Scientist: How does a binder grip a site that mixes acidic side chains, which resist burial, with exposed greasy ones? Our target is a DUF596 domain-containing protein from Roseateles sp.

Target: MKQERYEWIRDSSEGMELDAVWDYVMEDACTFEDRKALFLHVLERLLREGNIKLIHMDTDIPMRGTVKEQIQQFSDAFPKTMDEMDLGEGNGIGLWFLTEQCPGGSAWQVPPLTGDQLPE

Starting minibinder: MWEKYKEVVKNLENEEVEIESHDAPKGLKVTIRIKGLSDLPIEERYRKIKEAGEKVKEKLEEASDPKVKVKGYIVVDKKGNPVAVLLLEQ

This is the structural model for those sequences.
Amino acid sequence: MKQERYEWIRDSSEGMELDAVWDYVMEDACTFEDRKALFLHVLERLLREGNIKLIHMDTDIPMRGTVKEQIQQFSDAFPKTMDEMDLGEGNGIGLWFLTEQCPGGSAWQVPPLTGDQLPE
Amino acid sequence: MWEKYKEVVKNLENEEVEIESHDAPKGLKVTIRIKGLSDLPIEERYRKIKEAGEKVKEKLEEASDPKVKVKGYIVVDKKGNPVAVLLLEQ
């Protein structure tokens, strides 16, 4: 993914839930598998750059593990088909991300006073 | 294209009803959440989200071009609370 495209997705999804990232990567992917890979790539970058933390949506407790381990949790839980992702509705909008089956959700981090004060 | 509808739904937010919208593959996606549902019996949670969803849908249809379709969905989050999702398509 080009840096400019990532930055547009990051900026456009700020303050939103993860389904917005899923919606935005659609035009960059030809298959469900490509879209999953792009989504997980963007999610990993958002985490590593400190734009978000992943939390358990029922408790607001941070998800455990390294960034790689958290991405693996998403990959393991991820729907195998578009039909599963859409909960059978055929709309392509990622209803799964709003359900209890999704491992976690994004907590967007308030930017520090300057970017060089934000730890990785 | 969808900007006027984003404004319509934003104006329907209040202390109880949270509304988010963004451009989606098929059109405009509107997500509706109600605060404080966990304190209510499950039947009342569904009644409240359905009422909120129907009100938002009505306002969107009042503002819409006749060719715009509004489809509604309900999903259940990890706390057992219903969330309404509206999809506007042309």
């Amino acid at each position: 993914m080009k840096q400019e495209r990532y930055e547009w997705i990051r900026d456009s999804s700020e303050g939103m839930e993860l389904d917005a990232v899923w919606d935005y990567v659609m035009e960059d992917a030809c298959t469900f598998e490509d879209r999953k890979a792009l989504f997980l790539h963007v999610l990993e970058r958002l985490l590593r750059e400190g734009n978000i933390k992943l939390i358990h949506m029922d408790t607001d407790i941070p998800m455990r593990g390294t960034v790689k381990e958290q991405i693996q949790q998403f990959s393991d839980a991820f729907p195998k088909t578009m039909d599963e992702m859409d909960l059978g509705e055929g709309n392509g909008i990622g209803l799964w991300f709003l359900t209890e089956q999704c491992p976690g959700g994004s907590a967007w981090q308030v930017p520090p006073l300057t970017g060089d004060q934000l730890p990785e | 294209m969808w900007e006027k509808y984003k404004e319509v739904v934003k104006n329907l937010e209040n202390e109880e009803v949270e509304i988010e919208s963004h451009d989606a593959p098929k059109g405009l996606k509107v997500t509706i959440r109600i605060k404080g549902l966990s304190d209510l019996p499950i039947e009342e949670r569904y009644r409240k989200i359905k009422e909120a969803g129907e009100k938002v849908k009505e306002k969107l249809e009042e503002a819409s071009d006749p060719k715009v379709k509004v489809k509604g969905y309900i999903v259940v989050d990890k706390k057992g609370n219903p969330v309404a999702v509206l999809l506007l398509e042309q």

Colleague: Generally, by pairing the charges and covering the grease. All structures and outcomes here come from a model's predictions, not from measurement.

Scientist: Binder R33 forms a salt bridge with target E17, and binder L87 rests on target I93. With R33T and L87E, should we expect improvement?

Colleague: No, expect a large decline, with no reliable pose. Losing the bridge or placing charge against isoleucine could each be responsible.

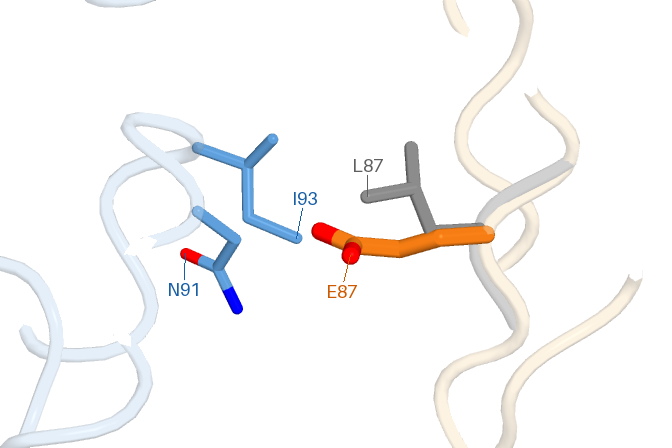
L87E overlaid on the earlier pose near target N91 and I93, with the old side chain gray, the new orange and target residues blue. The close-ups each come from a single predicted structure, whose polar contacts are dashed; the description keeps to bonds found in a majority of the models.

Scientist: Binder D23 grazes target D23 and Y24. Binder K29 bridges target D19 and D23, touches I93 and hydrogen-bonds to its backbone. How do D23R and K29R affect affinity?

Colleague: Predicted affinity falls sharply, and the pose is uncertain. Arginine may not fit where lysine's compact tip does, though either swap could be at fault.

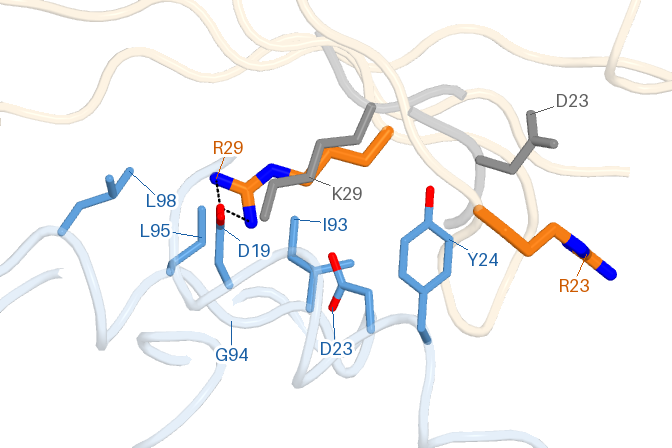
K29R and D23R, with target D19, D23, Y24 and I93.

Scientist: Does D23L alone, at that grazing loop position, strengthen or weaken the complex?

Colleague: Neither, in the model. Leucine skims the same residues, so the starting design remains the running best.

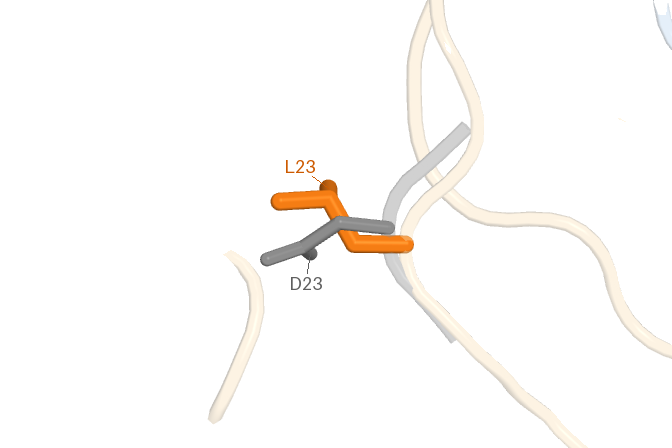
D23L, with no target residue near enough to draw.

Scientist: Binder loop residue K26 touches target N91 and hydrogen-bonds to the G90 backbone. Should K26F help?

Colleague: No, expect no meaningful change, so it isn't kept. The ring lies against target D23, M26 and I93, perhaps trading polar contact for equivalent packing.

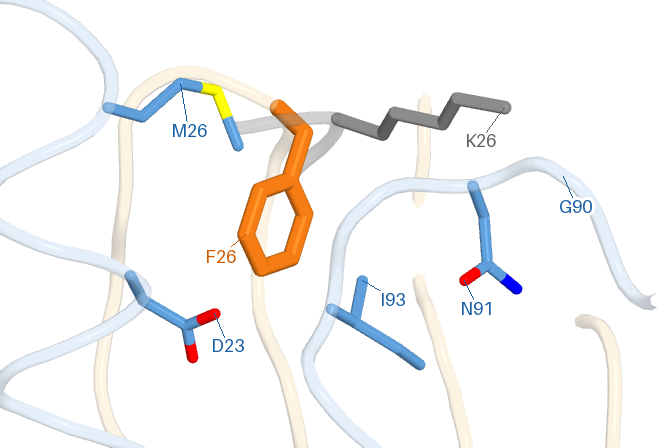
K26F, with target D23, M26, G90, N91 and I93.

Scientist: Binder E20 sits against target M16. Binder K78 touches target D58, E100 and P103 and hydrogen-bonds to the C102 backbone. What do E20L and K78R do to affinity?

Colleague: Predicted affinity increases, making this the running best. L20 only brushes target G15 and E17, while R78 adds a hydrogen bond to the E100 backbone. That bond may help, as may removing an acid near E17.

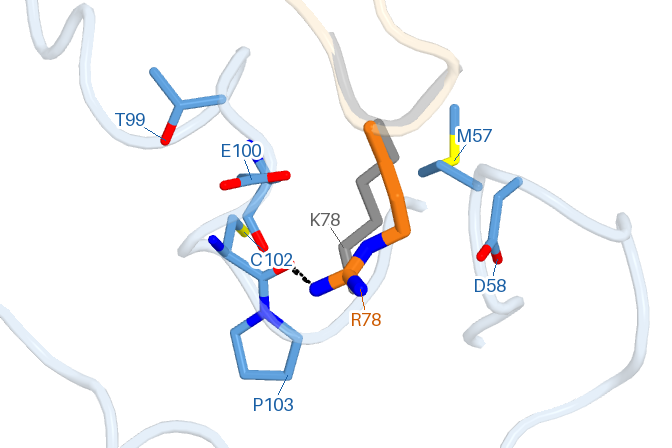
K78R, with target D58, E100, C102 and P103.

Scientist: Binder D23 now just skims target Y24. Does D23E strengthen or weaken the complex?

Colleague: It strengthens the modelled complex and joins the running best. Glutamate also hardly reaches Y24, so the contacts don't explain why.

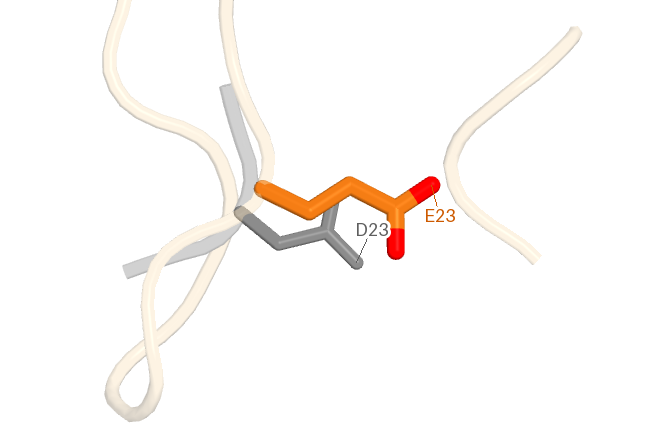
D23E, with no target residue within drawing range.

Scientist: Binder H22, on the first strand, touches target A20 and Y24 and hydrogen-bonds to D23. Binder R78 bonds to the target's E100 and C102 backbone. Should H22R with R78K improve things?

Colleague: No, expect a decline. R22 gains salt bridges to target D19 and D23 but leaves Y24, and K78 loses the E100 bond. The new charge pairs apparently don't compensate.

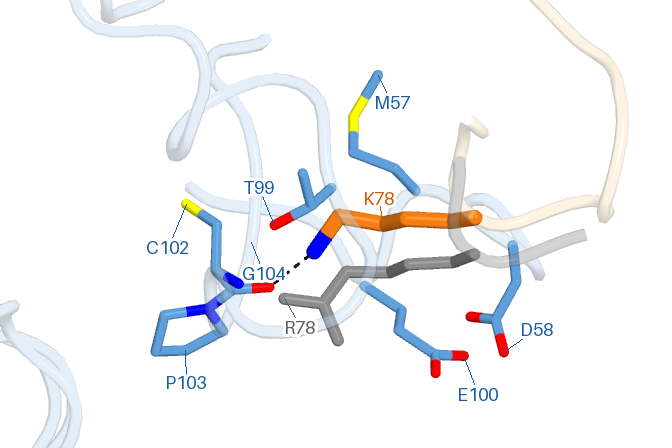
R78K, with target M57, T99, E100 and C102.

Scientist: Binder Y73, on the third strand, lies against target E89, N91 and I93, and binder R33 still pairs with target E17. Evaluate R33G with Y73L.

Colleague: Predicted affinity drops steeply, without a dependable pose. Glycine removes the bridge and may loosen its strand, while leucine lacks tyrosine's reach. Their effects can't be separated.

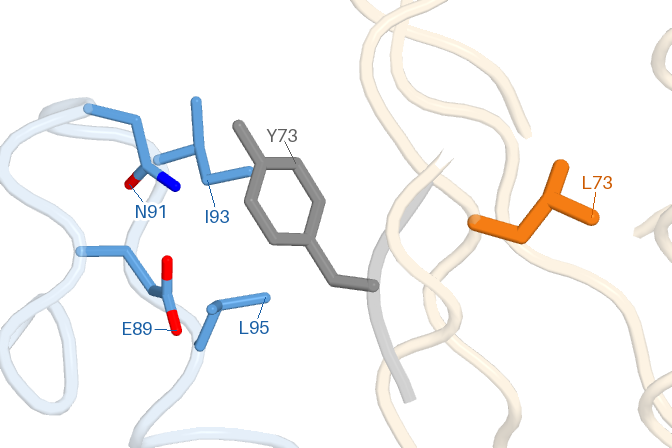
Y73L overlaid on the earlier pose, with target E89, N91, I93 and L95.

Scientist: Binder H22 bonds to target D23, and binder K79 touches target D58. Do H22F and K79T strengthen or weaken the complex?

Colleague: They weaken it greatly in the prediction. T79 still touches D58. F22 meets target M16, D19, A20 and D23 but cannot hydrogen-bond, plausibly leaving those acids covered without compensation.

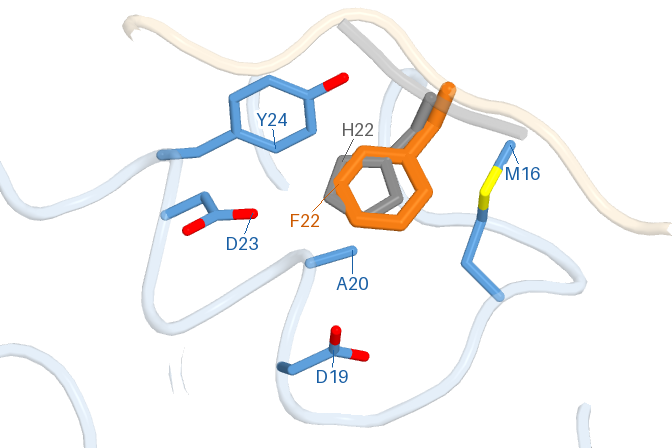
H22F, with target M16, D19, A20, D23 and Y24.

Scientist: Binder A24 touches target D23, and binder K26 now bonds to the target's N91 backbone. Should A24P with K26F help?

Colleague: Yes, improvement is expected, and both enter the running best. P24 stays on D23, while F26 covers target M26, G92 and I93. K26F was neutral in an earlier background, so proline may be stiffening the loop and positioning the ring.

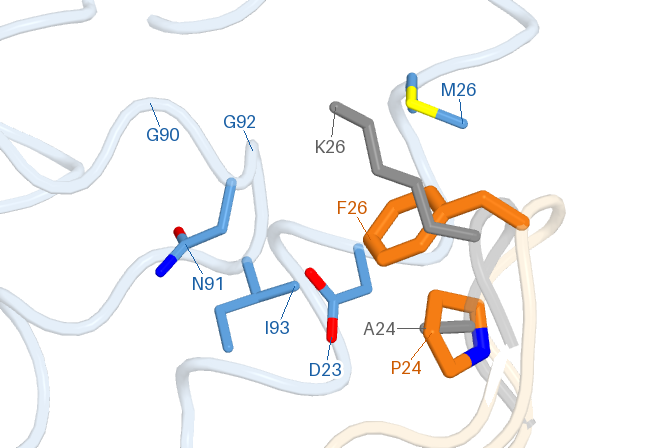
K26F and A24P, with target D23, M26, G92 and I93.

Scientist: Binder Y5, in the first helix, and S64, in a loop, make no lasting target contact. Evaluate Y5H with S64A.

Colleague: Predicted affinity increases, and both are carried forward. Neither new residue contacts the target steadily. Binder Y73 regains a hydrogen bond to target N91, but the cause is unclear.

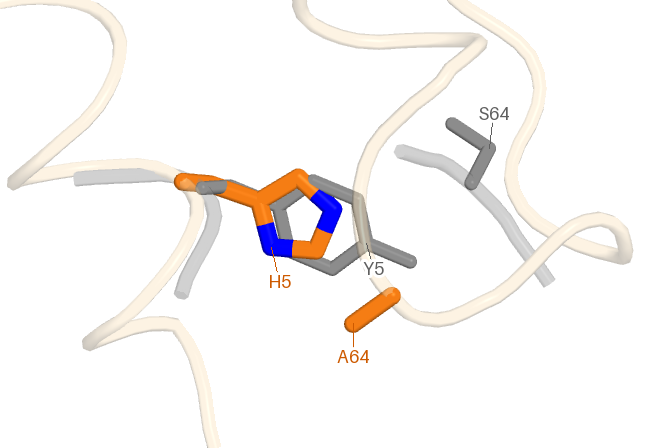
Y5H and S64A, with no target residue close enough to show.

Scientist: Binder V76 and V83, on neighboring strands, both graze target L98. Do V76P and V83A strengthen or weaken the complex?

Colleague: The modelled complex is much weaker. P76 brushes target L87 and T99, A83 loses contact, and binder R78 loses its bond to target E100. Proline lacks a backbone NH and may distort the sheet, though alanine could also loosen it.

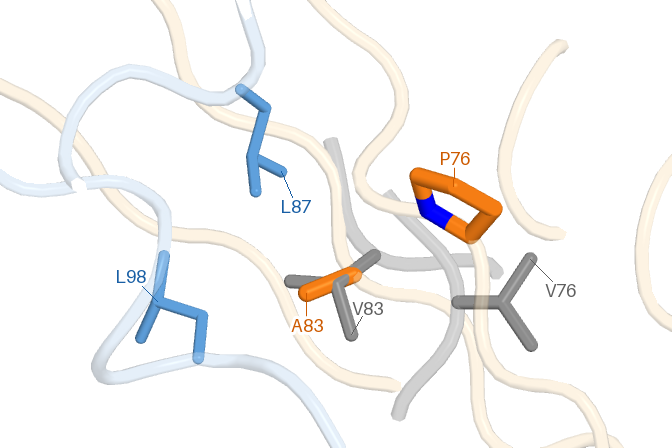
V76P and V83A, with target L87 and L98.

Scientist: Binder E23 now makes a backbone hydrogen bond with target Y24, and binder R33 bridges target E17. Should this variant, E23I with R33Q, do better?

Colleague: No, expect a large decline. I23 keeps the bond, but Q33 loses steady contact, and binder Y73 leaves target E89, N91 and L95. Every variant lacking R33 fares badly, suggesting its bridge matters, though each carries another swap.

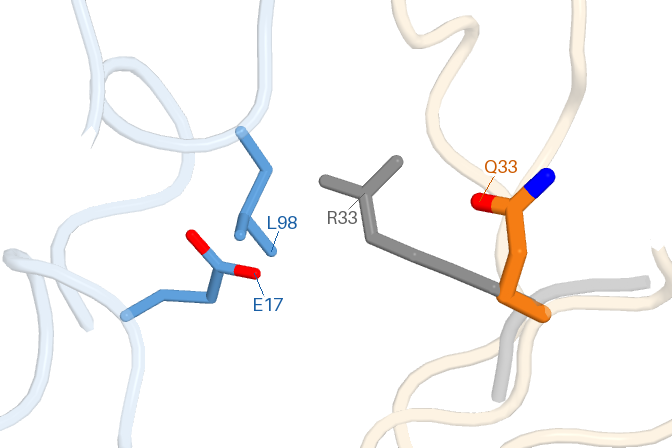
R33Q, with target E17 and L98.

Scientist: Binder H22 nestles among target M16, A20 and Y24, bonding to D23. Evaluate H22Y alone.

Colleague: Predicted affinity decreases sharply. Tyrosine keeps those contacts and adds a hydrogen bond to target D19, so contacts don't explain it. With arginine and phenylalanine also in poorer variants, histidine's small size may matter.

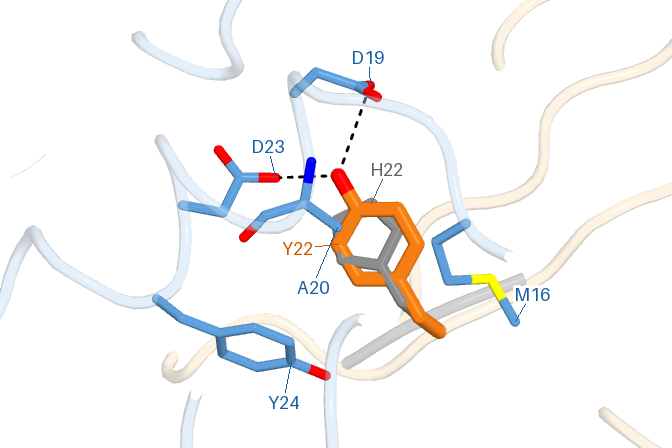
H22Y, with target M16, D19, A20, D23 and Y24.

Scientist: Binder L20 now rests on target M16. Does L20K strengthen or weaken the complex?

Colleague: It weakens the predicted complex. Lysine bonds to the target's G15 backbone but gives up M16, which probably prefers a nonpolar neighbor.

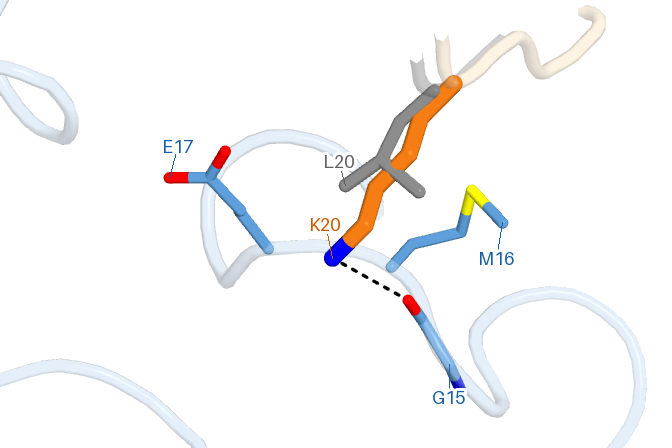
L20K, with target G15, M16 and E17.

Scientist: Binder V75 sits on target L95 and L98, and binder R78 bonds to the target's E100 and C102 backbone. Should V75I with R78Y help?

Colleague: No, expect a large decline. I75 loses steady contact, and Y78 touches only target M57. Tyrosine likely cannot reproduce arginine's bonding, and isoleucine may fit poorly.

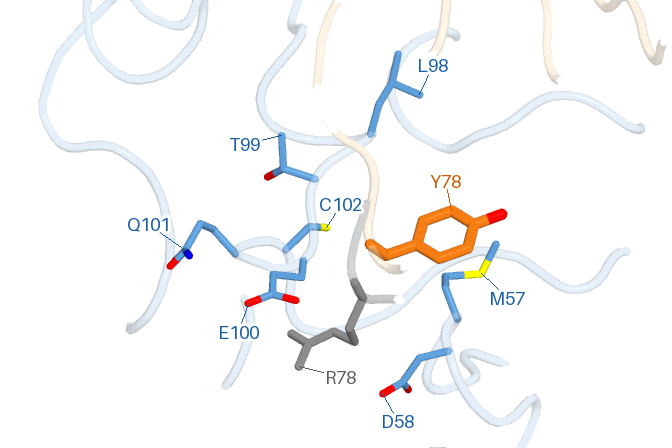
R78Y, with target M57, D58, E100 and C102.

Scientist: Binder F26 lies on target D23 and M26. Binder Y73 covers target E89, I93 and L95 and bonds to N91. Evaluate F26L with Y73Q.

Colleague: Predicted affinity falls a long way. L26 loses steady contact, and Q73 keeps only E89 and L95. Both rings probably supply useful reach, but neither is isolated here.

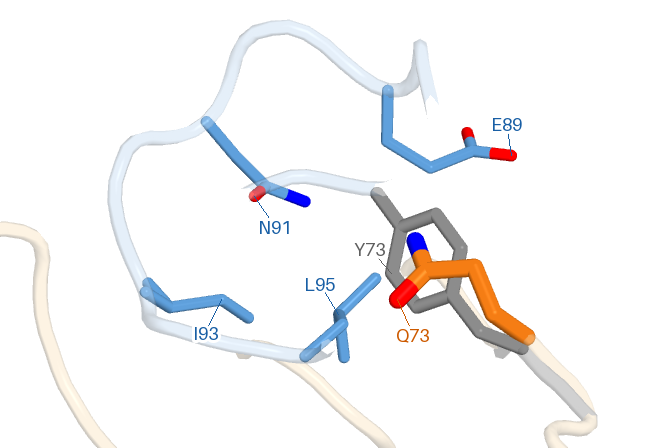
Y73Q, with target E89, N91, I93 and L95.

Scientist: Which design comes out best, and what does this target want?

Colleague: The one carrying Y5H, E20L, D23E, A24P, K26F, S64A and K78R. It is predicted to bind far better than the start, with a confidently modelled interface.

Final design: MWEKHKEVVKNLENEEVEILSHEPPFGLKVTIRIKGLSDLPIEERYRKIKEAGEKVKEKLEEAADPKVKVKGYIVVDRKGNPVAVLLLEQ

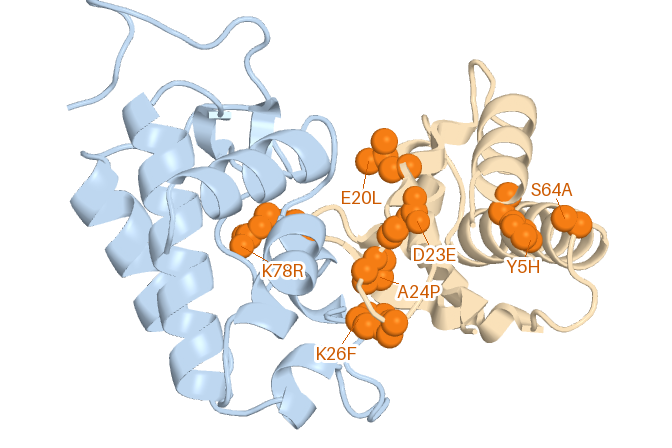
The final complex, with the target pale blue, the binder pale orange and changed side chains as orange spheres.

Colleague: The predictions favor well-placed bases: binder K29 against target D19 and D23, R33 against E17, and R78 bonding to the E100 and C102 backbone. They favor binder Y73, V75, V85 and L87 covering the target's greasy I93, L95 and L98, and binder L20 on target M16. Binder position 22 appears to need a small polar ring, followed by a loop with E23, P24 and F26.

They argue against larger residues at binder 22, lysine at 20 and, less certainly because those swaps come paired, losing R33 or Y73, adding acid at 87 or putting proline in the sheet. An extra hydrogen bond or salt bridge does not guarantee better predicted binding.